# Substitutions in a nanobody against myotrophin

The target was myotrophin from Dinophyceae, possibly a single domain of it.

Target sequence: MDKVAKQLDKGTDINVQDCMGETPLFWAVTGEAVDYLVREGAEIEHRNSLCGCSAFYKFASQGQHKTLKALARHLKKAGVLDKYVDEASSITQRSPLHAAAHNGFVHTVKELLSMGADKDMQDYLGKTALDLARNRGFEEVLRC

Starting nanobody, numbered sequentially along the chain: EVQLVESGGGLVQAGGSLRLSCVASGISIRDDTLAWYRQPPGNERDWVATINEIGTDYADSVKGRFTVSRDNAKNTLYLQMNSLEPEDTATYYCWDFDNMIWGQGTLVTVSS

Backbone model:
Amino acid sequence: MDKVAKQLDKGTDINVQDCMGETPLFWAVTGEAVDYLVREGAEIEHRNSLCGCSAFYKFASQGQHKTLKALARHLKKAGVLDKYVDEASSITQRSPLHAAAHNGFVHTVKELLSMGADKDMQDYLGKTALDLARNRGFEEVLRC
Amino acid sequence: EVQLVESGGGLVQAGGSLRLSCVASGISIRDDTLAWYRQPPGNERDWVATINEIGTDYADSVKGRFTVSRDNAKNTLYLQMNSLEPEDTATYYCWDFDNMIWGQGTLVTVSS
């Protein structure tokens, strides 16, 4: 069951937060769900209370390239996409590109690069996204 | 299919010990930054401990009593909890900062 639909069935605020400060937008699993939630007033720049991470970061870290692409369109329309493309986790200093590369999410890596993601950023160990992909043997990511 | 699953919770007397496990499936946790959080009844989720490639860190309330560790071959994160106090009663969750994913939690009840 889509967690987004469950929250909306409660007849509640589109921006209701769970115990970690995440809104329904964070739990979208399709681009259509992202478009719906934004149309209904979802806060696209909201950050969870756990790490201050945006839904953009979450989608990248989980390989959800379709939701990422949809959210990026809305962030670009609002004039703020550049703020999120390279925004690193304060915990790991890993960018969205690091997160996607680290797990071998090739389509997500391609989406982030098309948005101008900086491939030379370094995480808390001084590693680039390419270094992380190489460490785990993700050959298709390496060809991006 | 990507899951973190906690286990090892239960009822324990004050002063006792428990070892929690968090098994990952569908992803590797190797080289991830991982954490334990806990949610006391009726309260928000609080940070307990973090482990990464550099080392470990702990909330002041658990230092010296709790130890976080991992076994990459078993794709498992552990929390050893010693000298348990009633204030440690909570649902314990594992968290992966690299994948932004939670486990479902395991309940620990510490009775006086």
């Amino acid at each position: 069951m889509d967690k987004v639909a469950k929250q909306l069935d409660k007849g509640t605020d589109i921006n209701v937060q769970d115990c970690m400060g995440e809104t329904p937008l964070f739990w979208a699993v399709t681009g259509e769900a992202v478009d719906y939630l934004v149309r209904e007033g979802a806060e696209i720049e909201h950050r969870n209370s756990l790490c201050g991470c945006s839904a953009f970061y979450k989608f990248a870290s989980q390989g959800q390239h379709k939701t990422l692409k949809a959210l990026a369109r809305h962030l670009k329309k609002a004039g703020v996409l550049d703020k999120y493309v390279d925004e690193a986790s304060s915990i790991t200093q890993r960018s969205p590109l690091h997160a996607a590369a680290h797990n071998g999410f090739v389509h997500t890596v391609k989406e982030l690069l098309s948005m101008g993601a900086d491939k030379d950023m370094q995480d808390y160990l001084g590693k680039t996204a390419l270094d992380l992909a190489r460490n785990r043997g993700f050959e298709e990511v390496l060809r991006c | 299919e990507v899951q973190l699953v906690e286990s090892g919770g239960g009822l324990v007397q004050a002063g006792g010990s428990l070892r929690l496990s968090c098994v990952a499936s569908g992803i590797s946790i190797r080289d991830d930054t991982l954490a334990w959080y806990r949610q006391p009844p009726g309260n928000e989720r609080d940070w307990v401990a973090t482990i990464n490639e550099i080392g470990t860190d702990y909330a002041d309330s658990v230092k010296g009593r709790f130890t976080v560790s991992r076994d990459n071959a078993k794709n498992t994160l552990y929390l050893q909890m010693n000298s348990l106090e009633p204030e440690d009663t909570a649902t314990y969750y594992c968290w992966d900062f690299d994948n932004m994913i939670w486990g479902q939690g395991t309940l620990v009840t510490v009775s006086s």

All structures here, and every gain, loss or neutral effect, are computational estimates rather than measurements.

1. The predicted effect of D57S+N99H was positive, and this mutant became the incumbent. Binder position 57, in CDR2, made no steady contact either way. In CDR3, His99 kept a hydrogen bond to target Asn103 and added packing against it, while giving up a backbone bond to target Gln62. The backbone of binder Asp98 also bonded to Asn103. Closer engagement there may explain the gain, though neither substitution was tested alone.

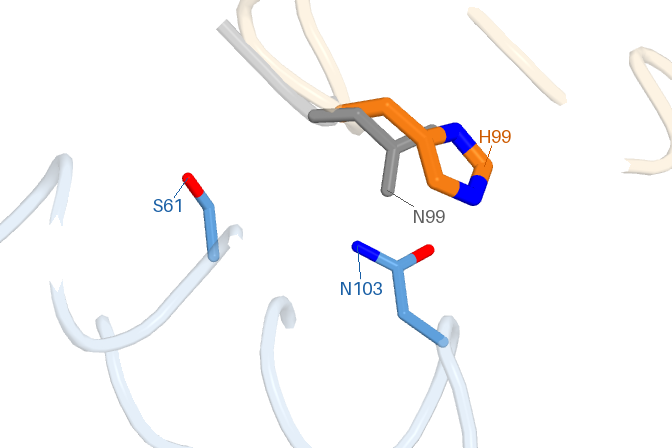
N99H beside target Ser61 and Asn103, with the old side chain gray, the new one orange and target residues blue. Here and below, any dashes link polar atoms that lie close in one sampled model; the text counts only contacts that most of the models share.

2. F97L+I101V, both in CDR3, gave a predicted loss. Binder Phe97 had rested against target Cys51 and Ile91, but leucine reached only Ile91. Position 101 merely grazed target Gln62 in both versions, so the missing ring was the likelier cause.

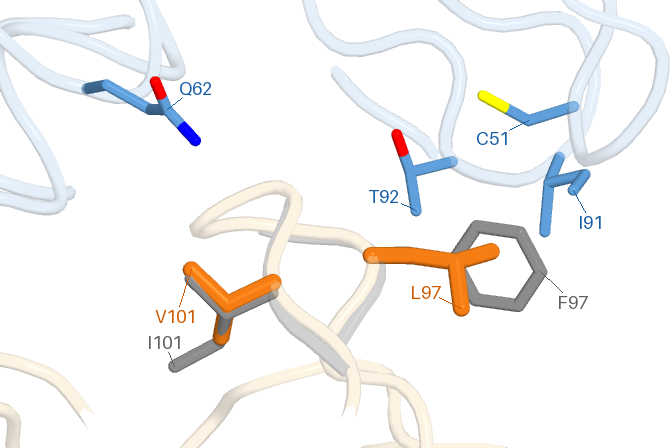
F97L+I101V with target Cys51, Gln62, Ile91 and Thr92.

3. D31Q+D32R, in CDR1, was strongly disfavored by the calculation. Binder Gln31 added a hydrogen bond to target Asn135, and Arg32 bonded to target His102 and Asn103. However, Asp32 had formed a salt bridge with target Arg136, and arginine put a like charge there instead. That repulsion plausibly outweighed the new bonds.

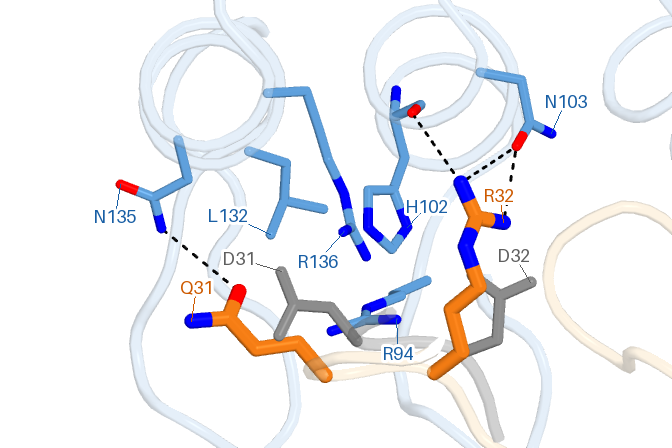
D31Q+D32R with target Arg94, His102, Asn103, Asn135 and Arg136.

4. R30W+M100L was computed to be neutral, so the incumbent stayed. In CDR1, Trp30 lay against target Asn135, shedding both a backbone bond to target Arg136 and the nearby like charge. In CDR3, Leu100 kept the target's Lys58, Ser61 and Gln62 but lost its Cys53 and Tyr57. Binder Asp31 gained a salt bridge to Arg136, so gains and losses may have cancelled.

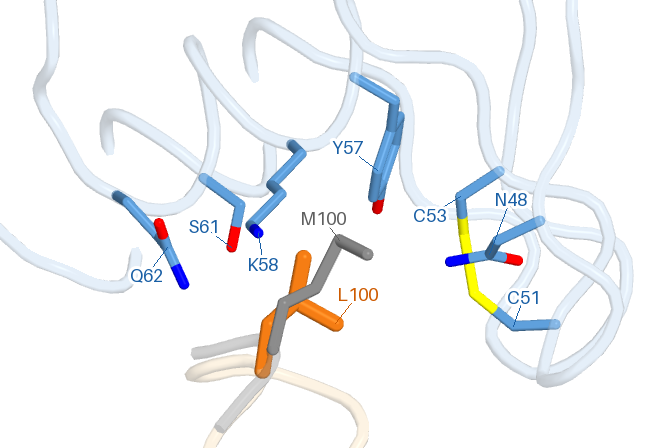
M100L with target Cys53, Tyr57, Lys58, Ser61 and Gln62.

5. I54L+W95M brought a predicted gain and was carried forward. In CDR2, Leu54 covered target Tyr124 and Leu125 just as isoleucine had. In CDR3, the incumbent's Trp95 had no steady partner, whereas Met95 settled against target Leu50, and binder Met100 picked up target Cys51. A flexible hydrophobic chain may suit this loop better than a rigid ring, although the two substitutions were not separated.

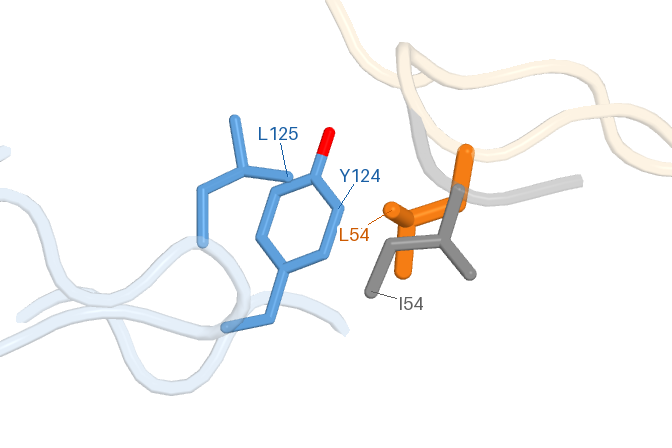
I54L against target Tyr124 and Leu125.

6. The calculation disfavored N52Q+F97L. In CDR2, Gln52 stayed against target Tyr124 and added a hydrogen bond to the backbone of target Ile91. Binder Phe97 had spanned target Leu50, Cys51 and Ile91, while leucine again held only Ile91. The repeated loss suggested that this hydrophobic patch needs a broad side chain.

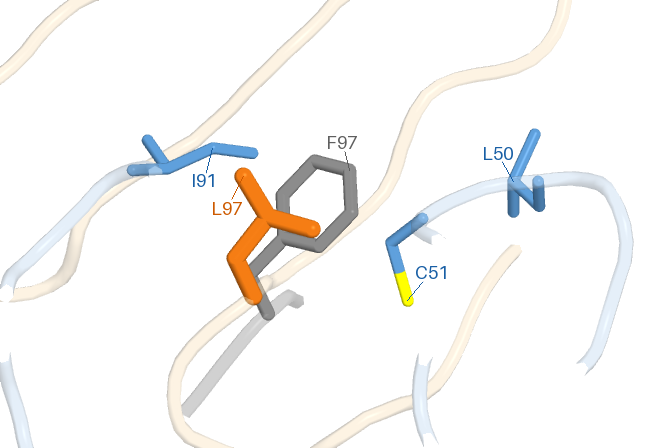
F97L with target Leu50, Cys51 and Ile91.

7. For D31Y+E53Y, the predicted effect was strongly negative. Binder position 31 only brushed the target before and after. In CDR2, Tyr53 kept the backbone bond to target Tyr124 and the packing on Leu125. The mutant removed two acidic side chains and added bulk, but its contacts did not explain so large a loss.

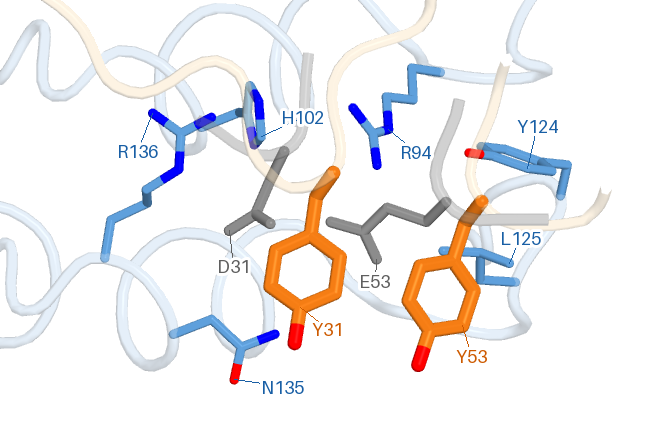
D31Y+E53Y with target Arg94, His102, Tyr124, Leu125, Asn135 and Arg136.

8. R30Q+D31L made no appreciable predicted difference and was not kept. Binder Gln30 preserved the backbone bond to target Arg136 without the like charge, and Leu31 made a backbone bond to target Arg94. Such bonds need no particular side chain, which may explain the tolerance.

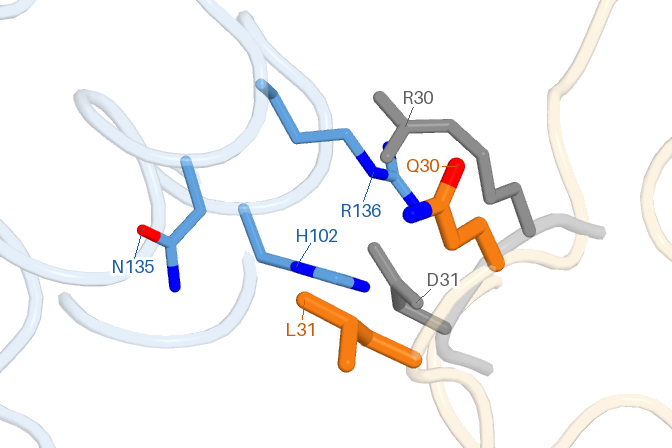
R30Q+D31L with target His102, Asn135 and Arg136.

9. A large predicted loss followed D32G+M100D. Binder Gly32 had no side chain to bond with target His102 or Arg136. Asp100 found a hydrogen bond to target Asn48, but lost methionine's contacts with target Cys51, Tyr57 and Gln62 and brought negative charge close to target Glu22. Either substitution could have been costly.

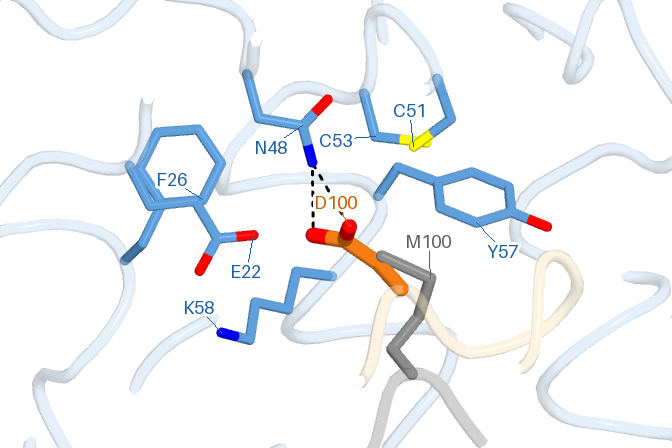
M100D with target Glu22, Asn48, Cys51, Tyr57 and Lys58.

10. F97V+D98E was computed to be strongly unfavorable. Binder Val97 retained target Ile91 but lost Leu50 and Cys51, as leucine had. Glu98 preserved aspartate's salt bridge to target Arg94 and its contacts with His102 and Asn103. The shrunken hydrophobic contact was the visible cost, though the longer acid may have contributed.

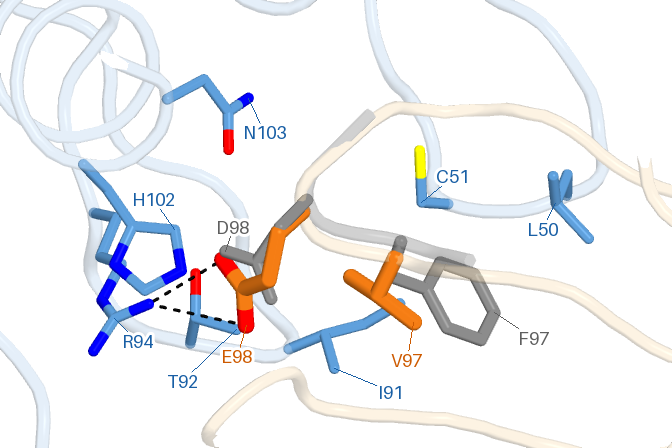
F97V+D98E with target Leu50, Cys51, Ile91, Arg94, His102 and Asn103.

11. D32E+D98R produced a large predicted loss, and the nanobody adopted a different pose. Binder Glu32 had no steady contact, while Arg98 left target Arg94, His102 and Asn103 for Ile91 and the backbone of Leu50. Both aspartates' salt bridges vanished. Reversing the charge opposite Arg94 probably helped displace the binder.

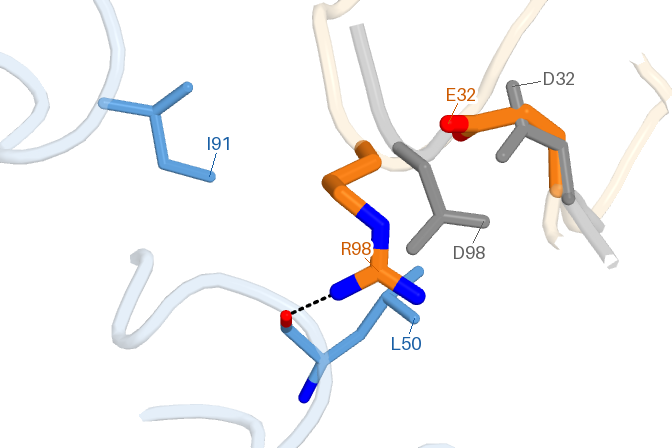
D32E+D98R with target Leu50 and Ile91, the old binder laid onto the new pose.

12. T33Y+D98Q was disfavored by the calculation. In CDR1, Tyr33 extended threonine's contact with target Thr92 to Ile91 and Tyr124. Binder Gln98 hydrogen-bonded to target Arg94 and the backbone of Ala99, but could not form aspartate's salt bridge. Although binder Glu53 now paired with Arg94, the added contacts apparently did not replace the charge at position 98.

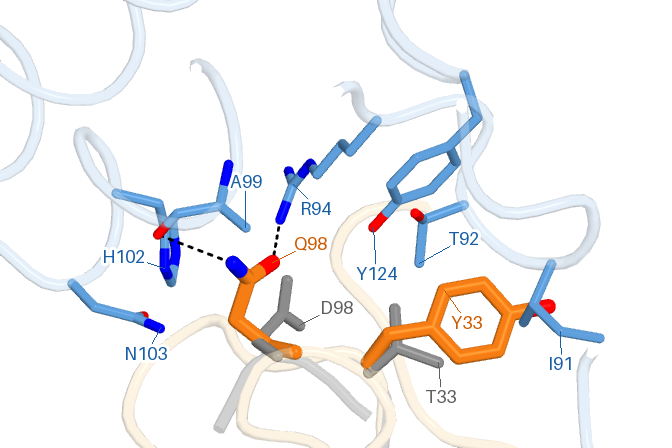
T33Y+D98Q with target Ile91, Thr92, Arg94, Ala99, His102, Asn103 and Tyr124.

13. The predicted effect of R30K+L54R was neutral, leaving the incumbent in place. Binder Lys30 kept the backbone bond to target Arg136. Arg54 still lay on target Tyr124 and Leu125 and added a hydrogen bond to the Tyr124 backbone. Arginine's aliphatic stem presumably stood in for leucine.

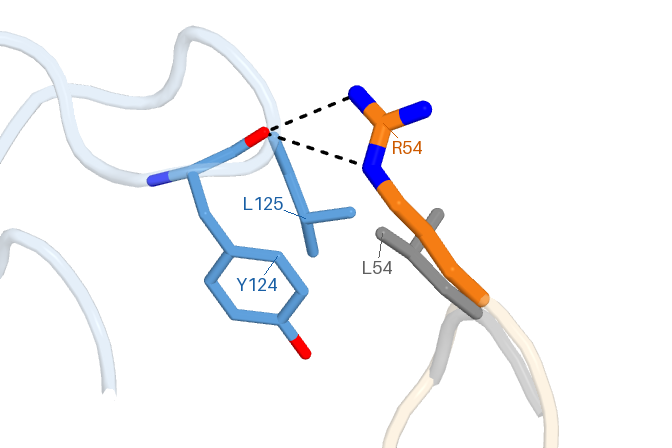
L54R against target Tyr124 and Leu125.

14. R30I+D98K was computed to be strongly unfavorable. No reliable binding arrangement emerged, so new contacts could not be assigned. Binder position 30 had tolerated several replacements, which pointed toward Lys98: it put a positive charge where aspartate had paired with target Arg94.

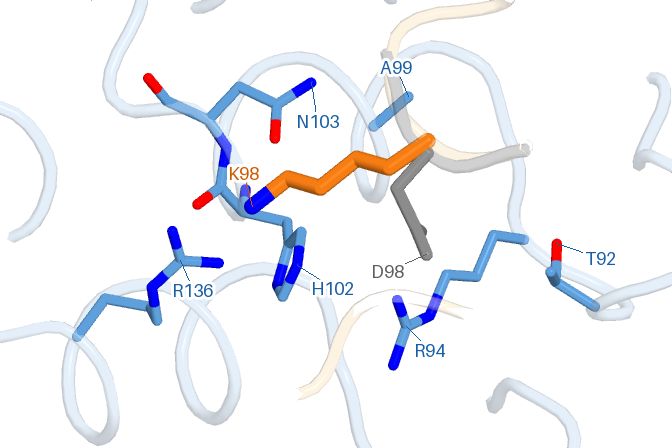
D98K with target Arg94, His102 and Asn103, the mutant laid onto the earlier design's pose.

15. With S28T+L54F came a predicted loss. In CDR1, Thr28 made a backbone bond to target Arg136, which serine had only skimmed. Binder Phe54 contacted target Tyr124 and Leu125, as leucine did. The ring may have fitted less comfortably, but the contacts offered no clear explanation.

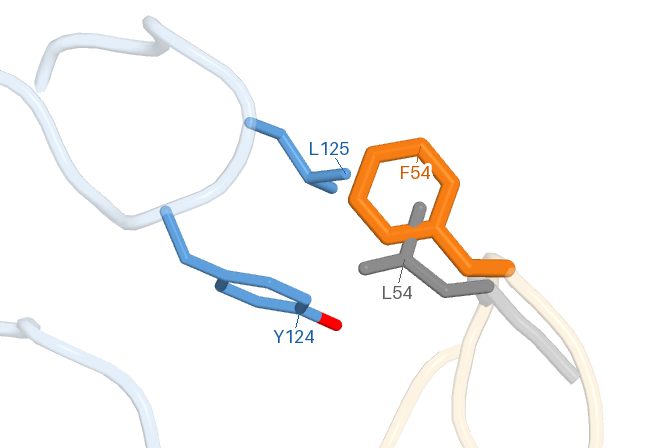
L54F against target Tyr124 and Leu125.

16. E53Q+M100V was favored by the calculation and became the incumbent. Binder Gln53 kept glutamate's contacts with target Tyr124 and Leu125 without the charge. Val100 lost target Cys51 but retained Tyr57, Lys58 and the backbone bond to Gln62. Elsewhere, binder Met95 gained target Met20, while framework Tyr37 lost target Leu50. Compact valine may have seated CDR3 better, though the contacts did not settle which substitution helped.

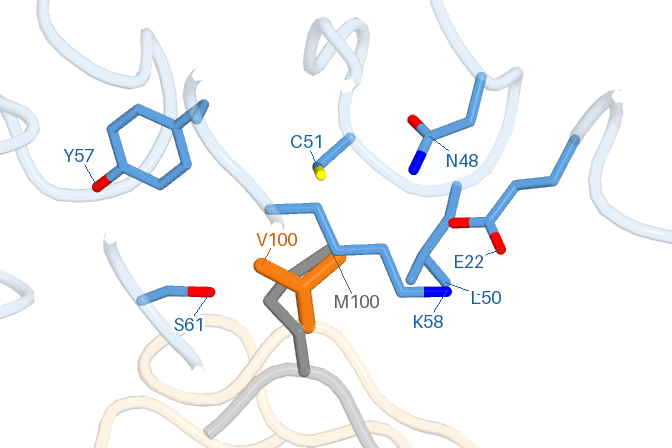
M100V with target Leu50, Cys51, Tyr57, Lys58 and Ser61.

17. N52Q+L54F had a negative predicted effect. Binder Gln52 rested on target Tyr124 as asparagine had, while Phe54 lost Tyr124 and kept only Leu125. This fitted the idea that a rigid ring sits poorly here, but both substitutions had appeared in losing mutants before.

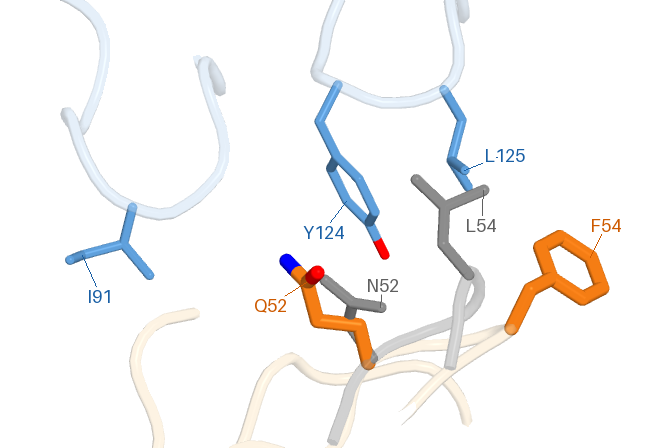
N52Q+L54F with target Ile91, Tyr124 and Leu125.

18. The calculation strongly disfavored D31E+Q53F. Binder Glu31 preserved the hydrogen bond to target Asn135. Phe53 stayed on target Leu125 but lost the backbone bond to Tyr124, and binder Thr33 lost target Thr92. Both aromatic replacements at position 53 thus accompanied large losses, though each came with a change at position 31.

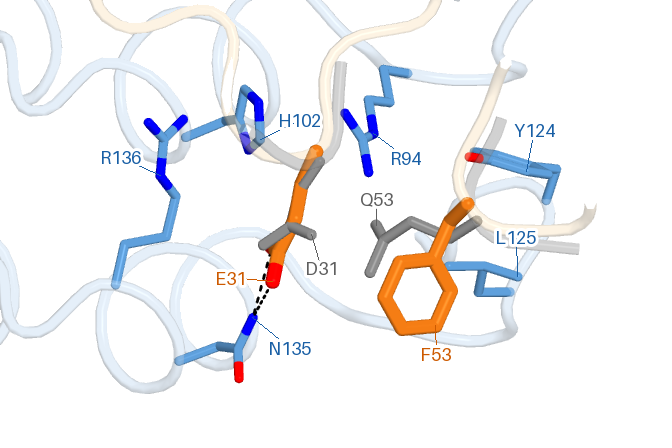
D31E+Q53F with target Arg94, His102, Tyr124, Leu125, Asn135 and Arg136.

The best design was mutant 16, carrying E53Q+I54L+D57S+W95M+N99H+M100V. It showed a large predicted gain over the start and a confidently modelled interface.

Final sequence: EVQLVESGGGLVQAGGSLRLSCVASGISIRDDTLAWYRQPPGNERDWVATINQLGTSYADSVKGRFTVSRDNAKNTLYLQMNSLEPEDTATYYCMDFDHVIWGQGTLVTVSS

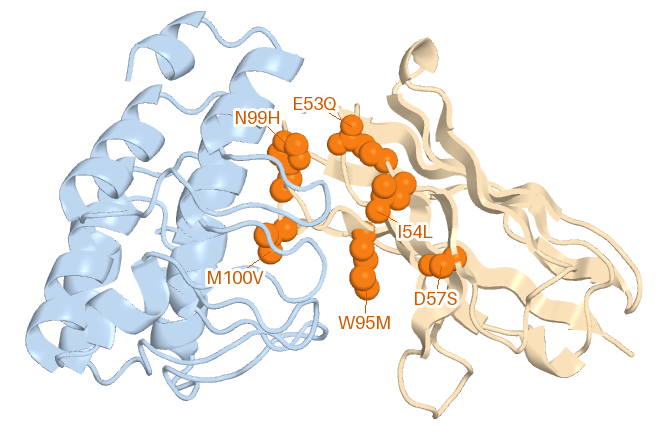
The whole final complex, with the target pale blue, the binder pale orange and side chains that differ from the start as orange spheres.

Against this target, the predictions favored a CDR3 that combined hydrophobic packing with a well-placed acid. On the binder, that meant broad Phe97 across target Leu50, Cys51 and Ile91, flexible Met95 on target Met20 and Leu50, and Asp98 paired with target Arg94. His99 engaged target Asn103, and small, nonpolar Val100 met target Tyr57 and Lys58. Framework Arg45 and Trp102 added contacts around target Met20.

In CDR1, the predictions favored keeping Asp32, which bonded to target His102 and, in earlier designs, Arg136, while position 30 was permissive. In CDR2, they favored polar Asn52 and Gln53 with aliphatic Leu54 along target Tyr124 and Leu125, although arginine was tolerated at 54.

They argued against positive charge at binder positions 32 and 98, or indeed any tested replacement of those aspartates, and against smaller side chains at 97, an acid at 100 and aromatic rings at 53 or 54. Because substitutions always came in pairs, each of these preferences remains an inference.